# Designing a minibinder against ribonuclease HII

The target is ribonuclease HII from a Gammaproteobacteria bacterium.

Target sequence: MEKKYTIVGIDEAGRGPLAGPVVAASVVIDEKYLPKEINDSKKVSEKNRNFLYEIIIKKASQYGVGIVYPRQIDEINIHNATLEAMKISYNNIDFENCRVYIDGLFKPSIKSKESFAIKHGDRLIPIISAASIIAKVTRDKIMLEIDKEFPQYNFKKHKGYPTKQHVEMINKYGICKYHRKSFKPIKLL

Starting binder: SPPAMSIENGELILSHLALFLLKDLLAADDLSPIAAALHAKSANALKVEAKRESKNKVTINAILADKDGKEYKVKVVGTKNDDGSYLVDADAKQ

A model of the two together, with the target as the first chain:
Amino acid sequence: MEKKYTIVGIDEAGRGPLAGPVVAASVVIDEKYLPKEINDSKKVSEKNRNFLYEIIIKKASQYGVGIVYPRQIDEINIHNATLEAMKISYNNIDFENCRVYIDGLFKPSIKSKESFAIKHGDRLIPIISAASIIAKVTRDKIMLEIDKEFPQYNFKKHKGYPTKQHVEMINKYGICKYHRKSFKPIKLL
Amino acid sequence: SPPAMSIENGELILSHLALFLLKDLLAADDLSPIAAALHAKSANALKVEAKRESKNKVTINAILADKDGKEYKVKVVGTKNDDGSYLVDADAKQ
Repeated sequence: MEKKYTIVGIDEAGRGPLAGPVVAASVVIDEKYLPKEINDSKKVSEKNRNFLYEIIIKKASQYGVGIVYPRQIDEINIHNATLEAMKISYNNIDFENCRVYIDGLFKPSIKSKESFAIKHGDRLIPIISAASIIAKVTRDKIMLEIDKEFPQYNFKKHKGYPTKQHVEMINKYGICKYHRKSFKPIKLL
Repeated sequence: SPPAMSIENGELILSHLALFLLKDLLAADDLSPIAAALHAKSANALKVEAKRESKNKVTINAILADKDGKEYKVKVVGTKNDDGSYLVDADAKQ
């Protein structure tokens, strides 16, 4: 029972937005570098999340990011796009004998010694919480760049989520190339 | 919504310990020693039981107490999937 595994955490961000990519992250990091409050990542302020992101990036042995944009999301749906993003993020992990902890109910198509899909894993498992932070901060940075190209939608504020403001701006200006055409309010246009 | 941090801390600790022991739980003929070990490692656990639902599925039921002595139930279900991966589902109720 004393097998030596490399522990990998995997999570995504951005399944719900009407615009922008879904982003997944895979991370290998010693849990001693992770603060206790990391498990409460969705209640952490943007400033604290960015601070934790910097620590995680600096201390990780390896990490990877997978990004799937709206065109592919529309082609394969959000469920499969999320799994694809997770698979892409894992490609940057080159350790052998990985034990992988994945947020959610489904395992991506990855090669590992052992895999655990953990419902609400970002709340329960610190290394999944670390992956969640990488994915969220990376996605938020992408949405800020998209906001510069298409400022009329105010992506910097709502990050593409279906807020009242975002839907109103879609009705006023139409969609842009970063909108997910297959998602319900847009699909019905 | 789930209550305060004390419930989340207890659910987190028990779920984390059950995850580390999931392979042992799924392989064991007798779950009682593993359930006892989970109880001993869970400082606020009042009761921990393990039950085999099937060859590939085990359930852990626990009663925890928060710092005020209020009791709540934690249920952890671990499943070994056909592809050899594992699924873990944890939930807490008062």

All complexes are computed models, and the binding outcomes drawn from them are predictions rather than measurements.

## Binder strand 2, helix 1 and strand 6

The first variant changes L to M at position 12, where binder strand 2 rests on target L124, and L to V at position 19, where helix 1 meets target Y101, F116 and I118. With these mutations, the binder is predicted to grip the target about as well as the starting design, which remains the incumbent. M12 lies against target N39 instead, while V19 keeps target Y101 and I118 but loses F116. Both sites appear to allow some variation among hydrophobic residues.

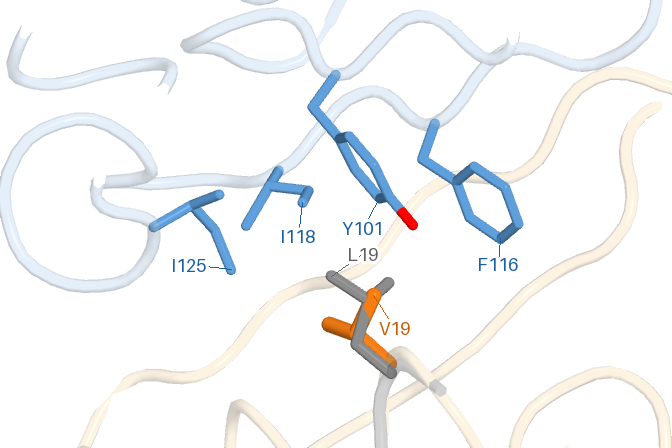
L to V at position 19, with the old side chain gray, the new one orange, and target Y101, F116, I118 and I125 blue. Throughout, dashed lines are the polar contacts of just the one model drawn; the text follows the consensus of the predictions, so the two can differ.

In strand 6, Y to R at position 86 replaces a residue that packs against target F116 and forms backbone hydrogen bonds with target S115 and A117. This yields a binder expected to grip far less firmly than the incumbent. No reliable pose emerges, but a flexible, charged side chain is plausibly a poor substitute for a ring beside a phenylalanine.

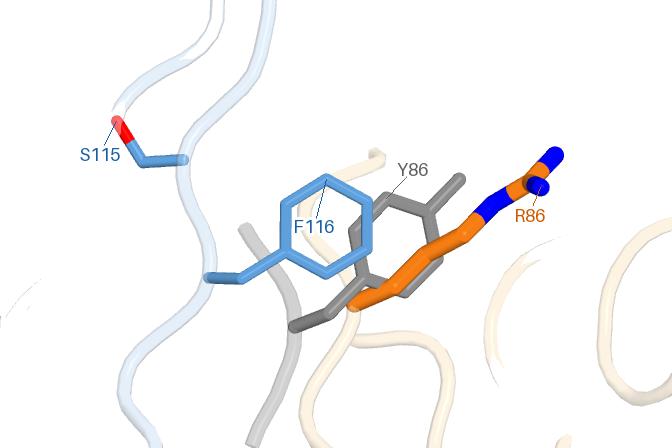
Y to R at position 86, superimposed on the earlier pose, with target S115 and F116.

Further along, V to R at position 88 alters a residue whose backbone pairs with target A117 and K119 and whose side chain meets target I118. What this does is sharply reduce predicted binding. The binder again cannot be placed with confidence; arginine is probably too long and polar for this hydrophobic site.

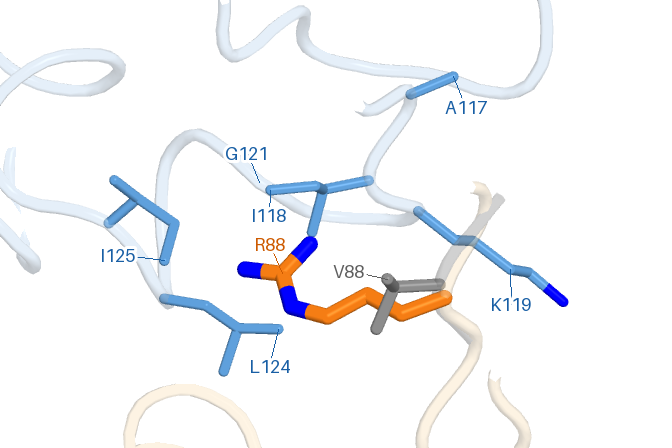
V to R at position 88, superimposed on the earlier pose, with target A117, I118, K119 and L124.

Back in strand 2, I to V at position 13 trims a residue that has no consistent target contact. With this mutation, the modelled binder grips far better, and it becomes the incumbent. The pose shifts: V13 meets target P126, binder L14 gains a backbone hydrogen bond to target L124 and packs against target I125, and binder H16 reaches target Y101. Removing one methylene group seems to let the strand settle against the target.

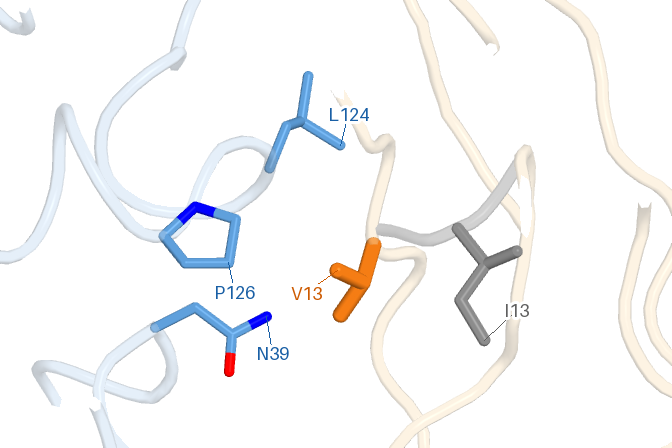
I to V at position 13, with the old binder superimposed on the new pose, beside target N39, L124 and P126.

## Around the backbone pairings

The next variant combines E to I at position 8, in strand 1 and without a steady partner; L to F at position 14, at the new contact with target L124 and I125; and D to E at position 89, which forms a salt bridge from strand 6 to target K119. The set yields a binder predicted to hold much less firmly than the incumbent. Neither I8 nor F14 makes a lasting contact, and E89 touches target K119 without the salt bridge. Either lost interaction could contribute.

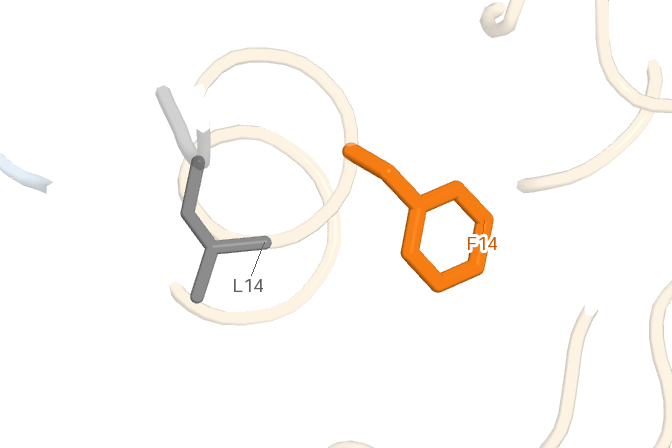
L to F at position 14, with the old binder superimposed on the new pose and no target residue near enough to draw.

E to I at position 8, still free of steady contacts, is then paired with Y to G at position 86, which removes the ring lying on target F116. The effect is a large reduction in computed binding. G86 keeps the backbone hydrogen bonds but not the packing, binder S85 moves from target S115 to K107, and binder A90 leaves target L124. Backbone pairing alone seems insufficient, although I8, which gains no partner, may share responsibility.

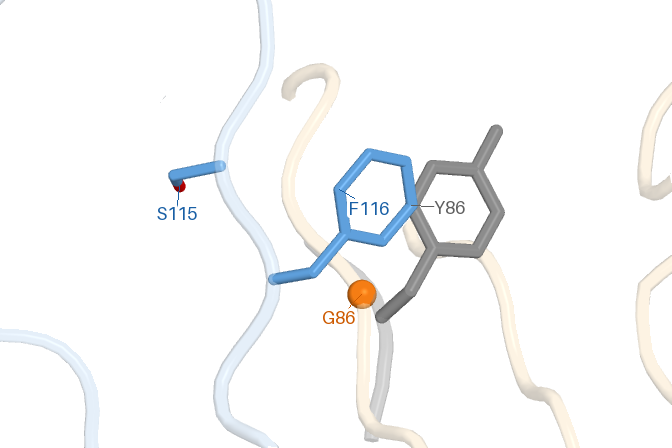
Y to G at position 86, beside target S115 and F116.

Another variant makes L to Y at position 12, against target L124; K to N at position 23, where helix 1 forms a salt bridge with target E114 near the like-charged R99; and D to E at position 83, a loop residue grazing target K107. With these mutations, the binder is expected to grip far worse. Its pose is too uncertain to interpret, though crowding at position 12 and removal of the salt bridge are both plausible causes.

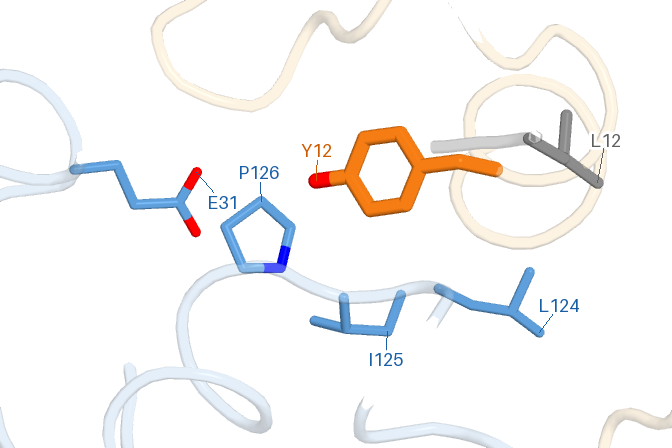
L to Y at position 12, with target E31, L124, I125 and P126.

L to I at position 14 moves the branch point of a residue that bonds to the backbone of target L124 and leans on target I125. It yields a binder predicted to grip about as firmly as the incumbent, which is retained. I14 preserves both interactions, suggesting that an aliphatic side chain of this size is sufficient.

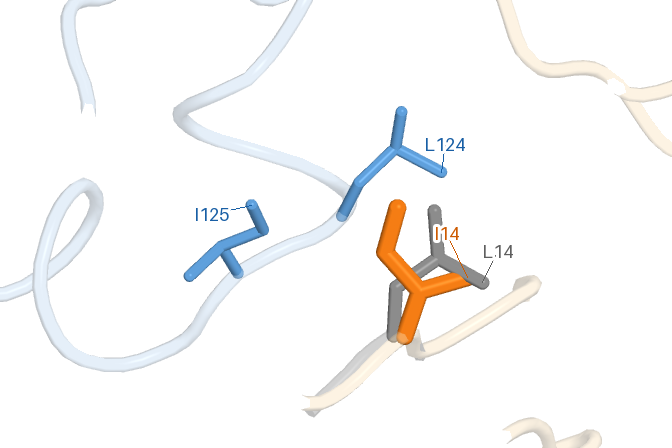
L to I at position 14, beside target L124 and I125.

## The rim and the hydrophobic contacts

The following variant carries E to D at position 11, in strand 2 near the like-charged target D40; F to V at position 20, where helix 1 brushes target E2 and R99; and N to G at position 44, in a loop without steady contact. What they do together is boost predicted binding, and all three are carried forward. D11 stays near target D40, V20 grazes only target R99, and G44 remains unengaged. Binder H16, however, now packs against target I7 and R99 and hydrogen-bonds to Y101. A smaller residue at position 20 may let the helix sit closer, but no mutation is tested separately.

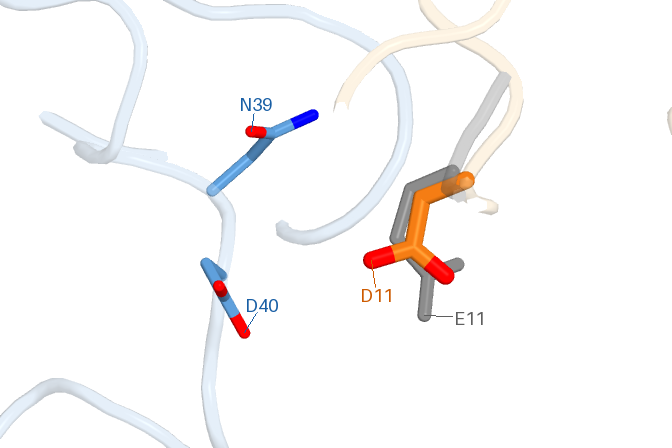
E to D at position 11, near target N39 and D40.

In strand 6, V to A at position 88 shortens the side chain on target I118, while A to D at position 90 places a charge against target L124. With this pair, the binder is predicted to grip far worse, and no dependable pose is found. Lost hydrophobic packing and the cost of burying a carboxylate are likely contributors.

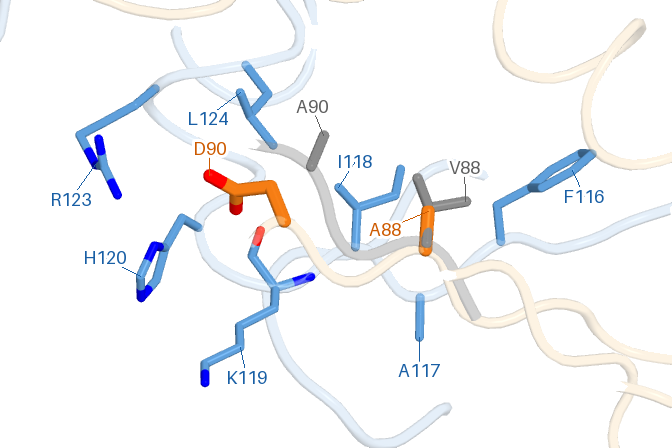
V to A at position 88 and A to D at position 90, with target A117, I118, K119 and L124.

L to K at position 46 affects a strand 3 residue with no stable target partner. It yields a binder whose computed grip is about as firm as the incumbent's, and it is not adopted. K46 is likewise unengaged, consistent with a site outside the interface.

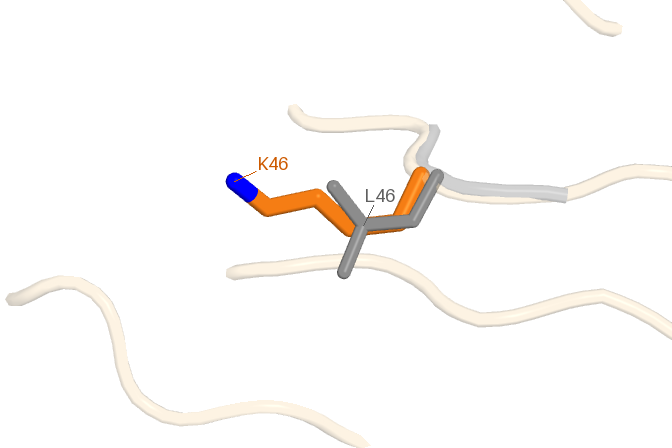
L to K at position 46, with no target residue near enough to draw.

L to N at position 12 puts a polar residue of similar size against target L124. Its effect is to reduce predicted binding greatly. N12 still touches that residue, but the pose shifts, binder V13 leaves target P126, and binder L14 loses its backbone bond to target L124. Given the earlier tolerance of methionine, a flexible hydrophobic side chain here probably helps position strand 2.

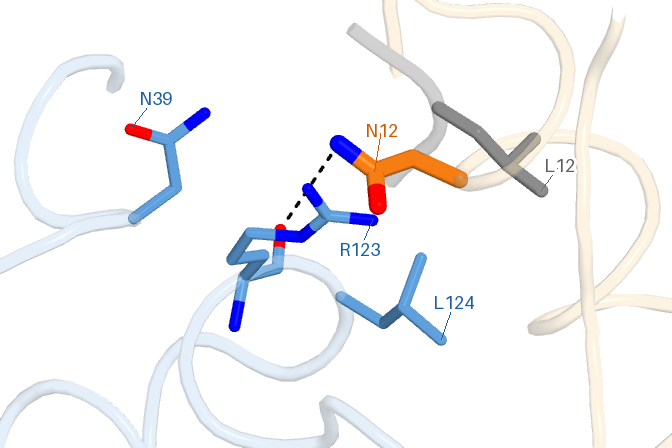
L to N at position 12, with target N39, R123 and L124.

V to S at position 13 and Y to L at position 86 alter the residues resting on target P126 and F116, respectively. With both, the modelled binder grips much worse. S13 only skims target N39 and L124, and binder H16 loses target I7, whereas L86 keeps its backbone bonds and its contact with target F116. The lost proline contact is a plausible cause, though leucine may also replace the ring imperfectly.

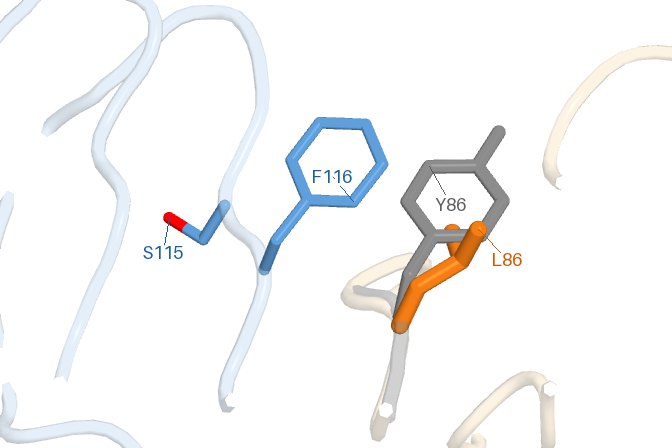
Y to L at position 86, beside target S115 and F116.

## Outlying positions and the contacting strands

A further variant joins P to S at position 2, a loop residue grazing target E31; L to Y at position 14, against target L124 and I125; and L to I at position 87, where strand 6 covers target L105 and A117. This yields a binder expected to hold far less firmly than the incumbent. Y14 keeps its contacts, but S2 has no steady partner, I87 scarcely reaches target L105 and A117, and binder A90 loses target L124. Looser strand 6 packing, perhaps from the branching of I87 or the bulk of Y14, may be responsible.

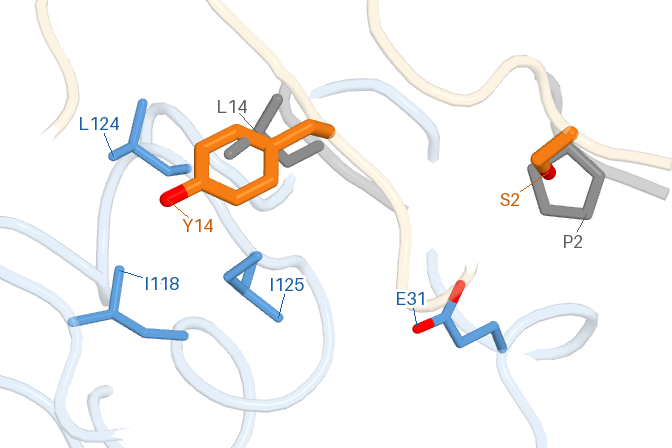
L to Y at position 14 and P to S at position 2, with target E31, I118, L124 and I125.

A to K at position 37, in helix 2, is combined with L to K at position 46; neither original residue steadily touches the target. What the pair does is boost predicted binding, and this variant becomes the incumbent. Neither lysine gains a stable partner, so contacts do not explain the result. Since K46 alone made little difference, the gain presumably requires K37, alone or in combination.

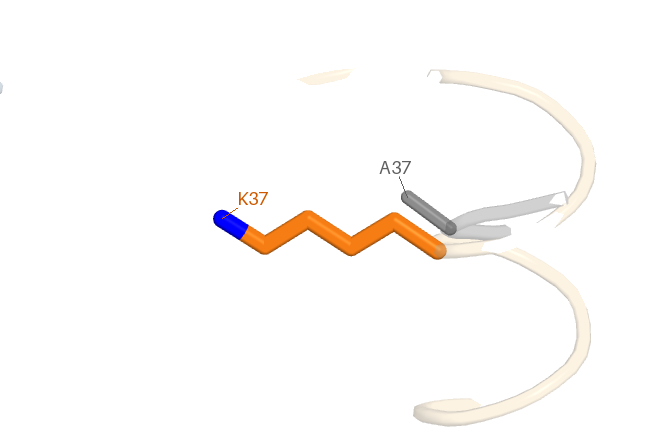
A to K at position 37, with no target residue near enough to draw.

Next come P to K at position 2, lightly touching target E31; E to I at position 8, now brushing target K36 and N39; and L to A at position 14, against target L124 and I125. With these mutations, the binder is predicted to grip far worse. None of the new residues holds a contact, and in the shifted pose binder V13 and H16 lose their packing on target P126 and Y101. Alanine may be too small to anchor strand 2, although its effect is not isolated.

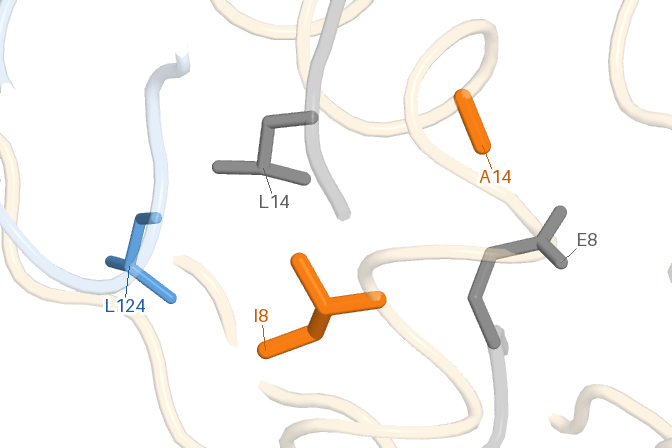
L to A at position 14 and E to I at position 8, with the old binder superimposed on the new pose, near target L124.

V to R at position 20 and A to F at position 90 enlarge residues that graze target R99 and rest on target L124, respectively. They yield a binder with a much weaker computed grip than the incumbent. R20 forms a salt bridge with target E2, and F90 meets target K119, H120 and L124, but binder L12 and V13 lose their packing and L14 its backbone bond. The added bulk may displace strand 2 at a cost the new contacts cannot repay.

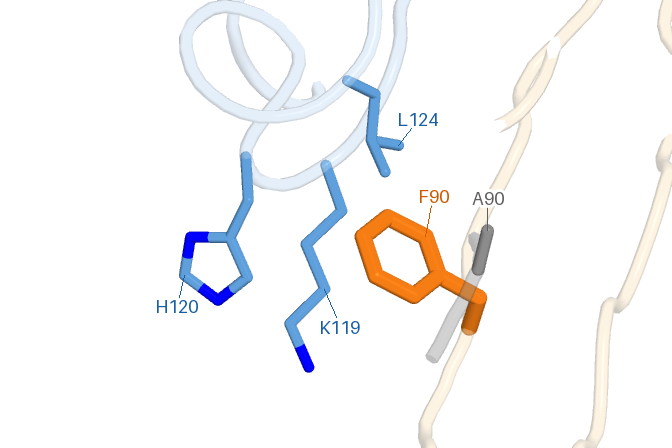
A to F at position 90, with target K119, H120 and L124.

## The interface as a whole

The best design overall is predicted to bind far better than the start, with a confidently modelled interface. It carries E to D at position 11, I to V at 13, F to V at 20, A to K at 37, N to G at 44 and L to K at 46.

Final binder: SPPAMSIENGDLVLSHLALVLLKDLLAADDLSPIAAKLHAKSAGAKKVEAKRESKNKVTINAILADKDGKEYKVKVVGTKNDDGSYLVDADAKQ

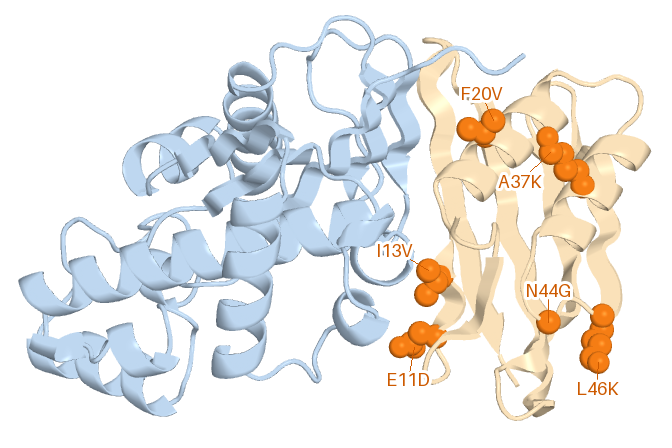
The final complex, with the target pale blue, the binder pale orange and side chains that differ from the start as orange spheres.

The predictions favor a binder that pairs two strands with the target's backbone and supports them with closely fitting hydrophobic side chains. On strand 6, this means tyrosine at 86 against target F116, leucine at 87 against L105 and A117, valine at 88 against I118, aspartate at 89 for K119, and a small residue at 90 beside L124. On strand 2, it means a leucine-like residue at 12 against target L124, valine at 13 against P126, and leucine or isoleucine at 14 against I125. Binder helix 1 completes the surface, with H16 and L19 on target Y101 and K23 bridging to target E114.

The clearest things to avoid are arginine at binder position 86 or 88, asparagine at 12 and the larger isoleucine at 13. Combined mutations also argue, less directly, against aromatic residues at 12, 14 or 90, polar residues at 13 or 90, and smaller side chains at 14, 86 or 88.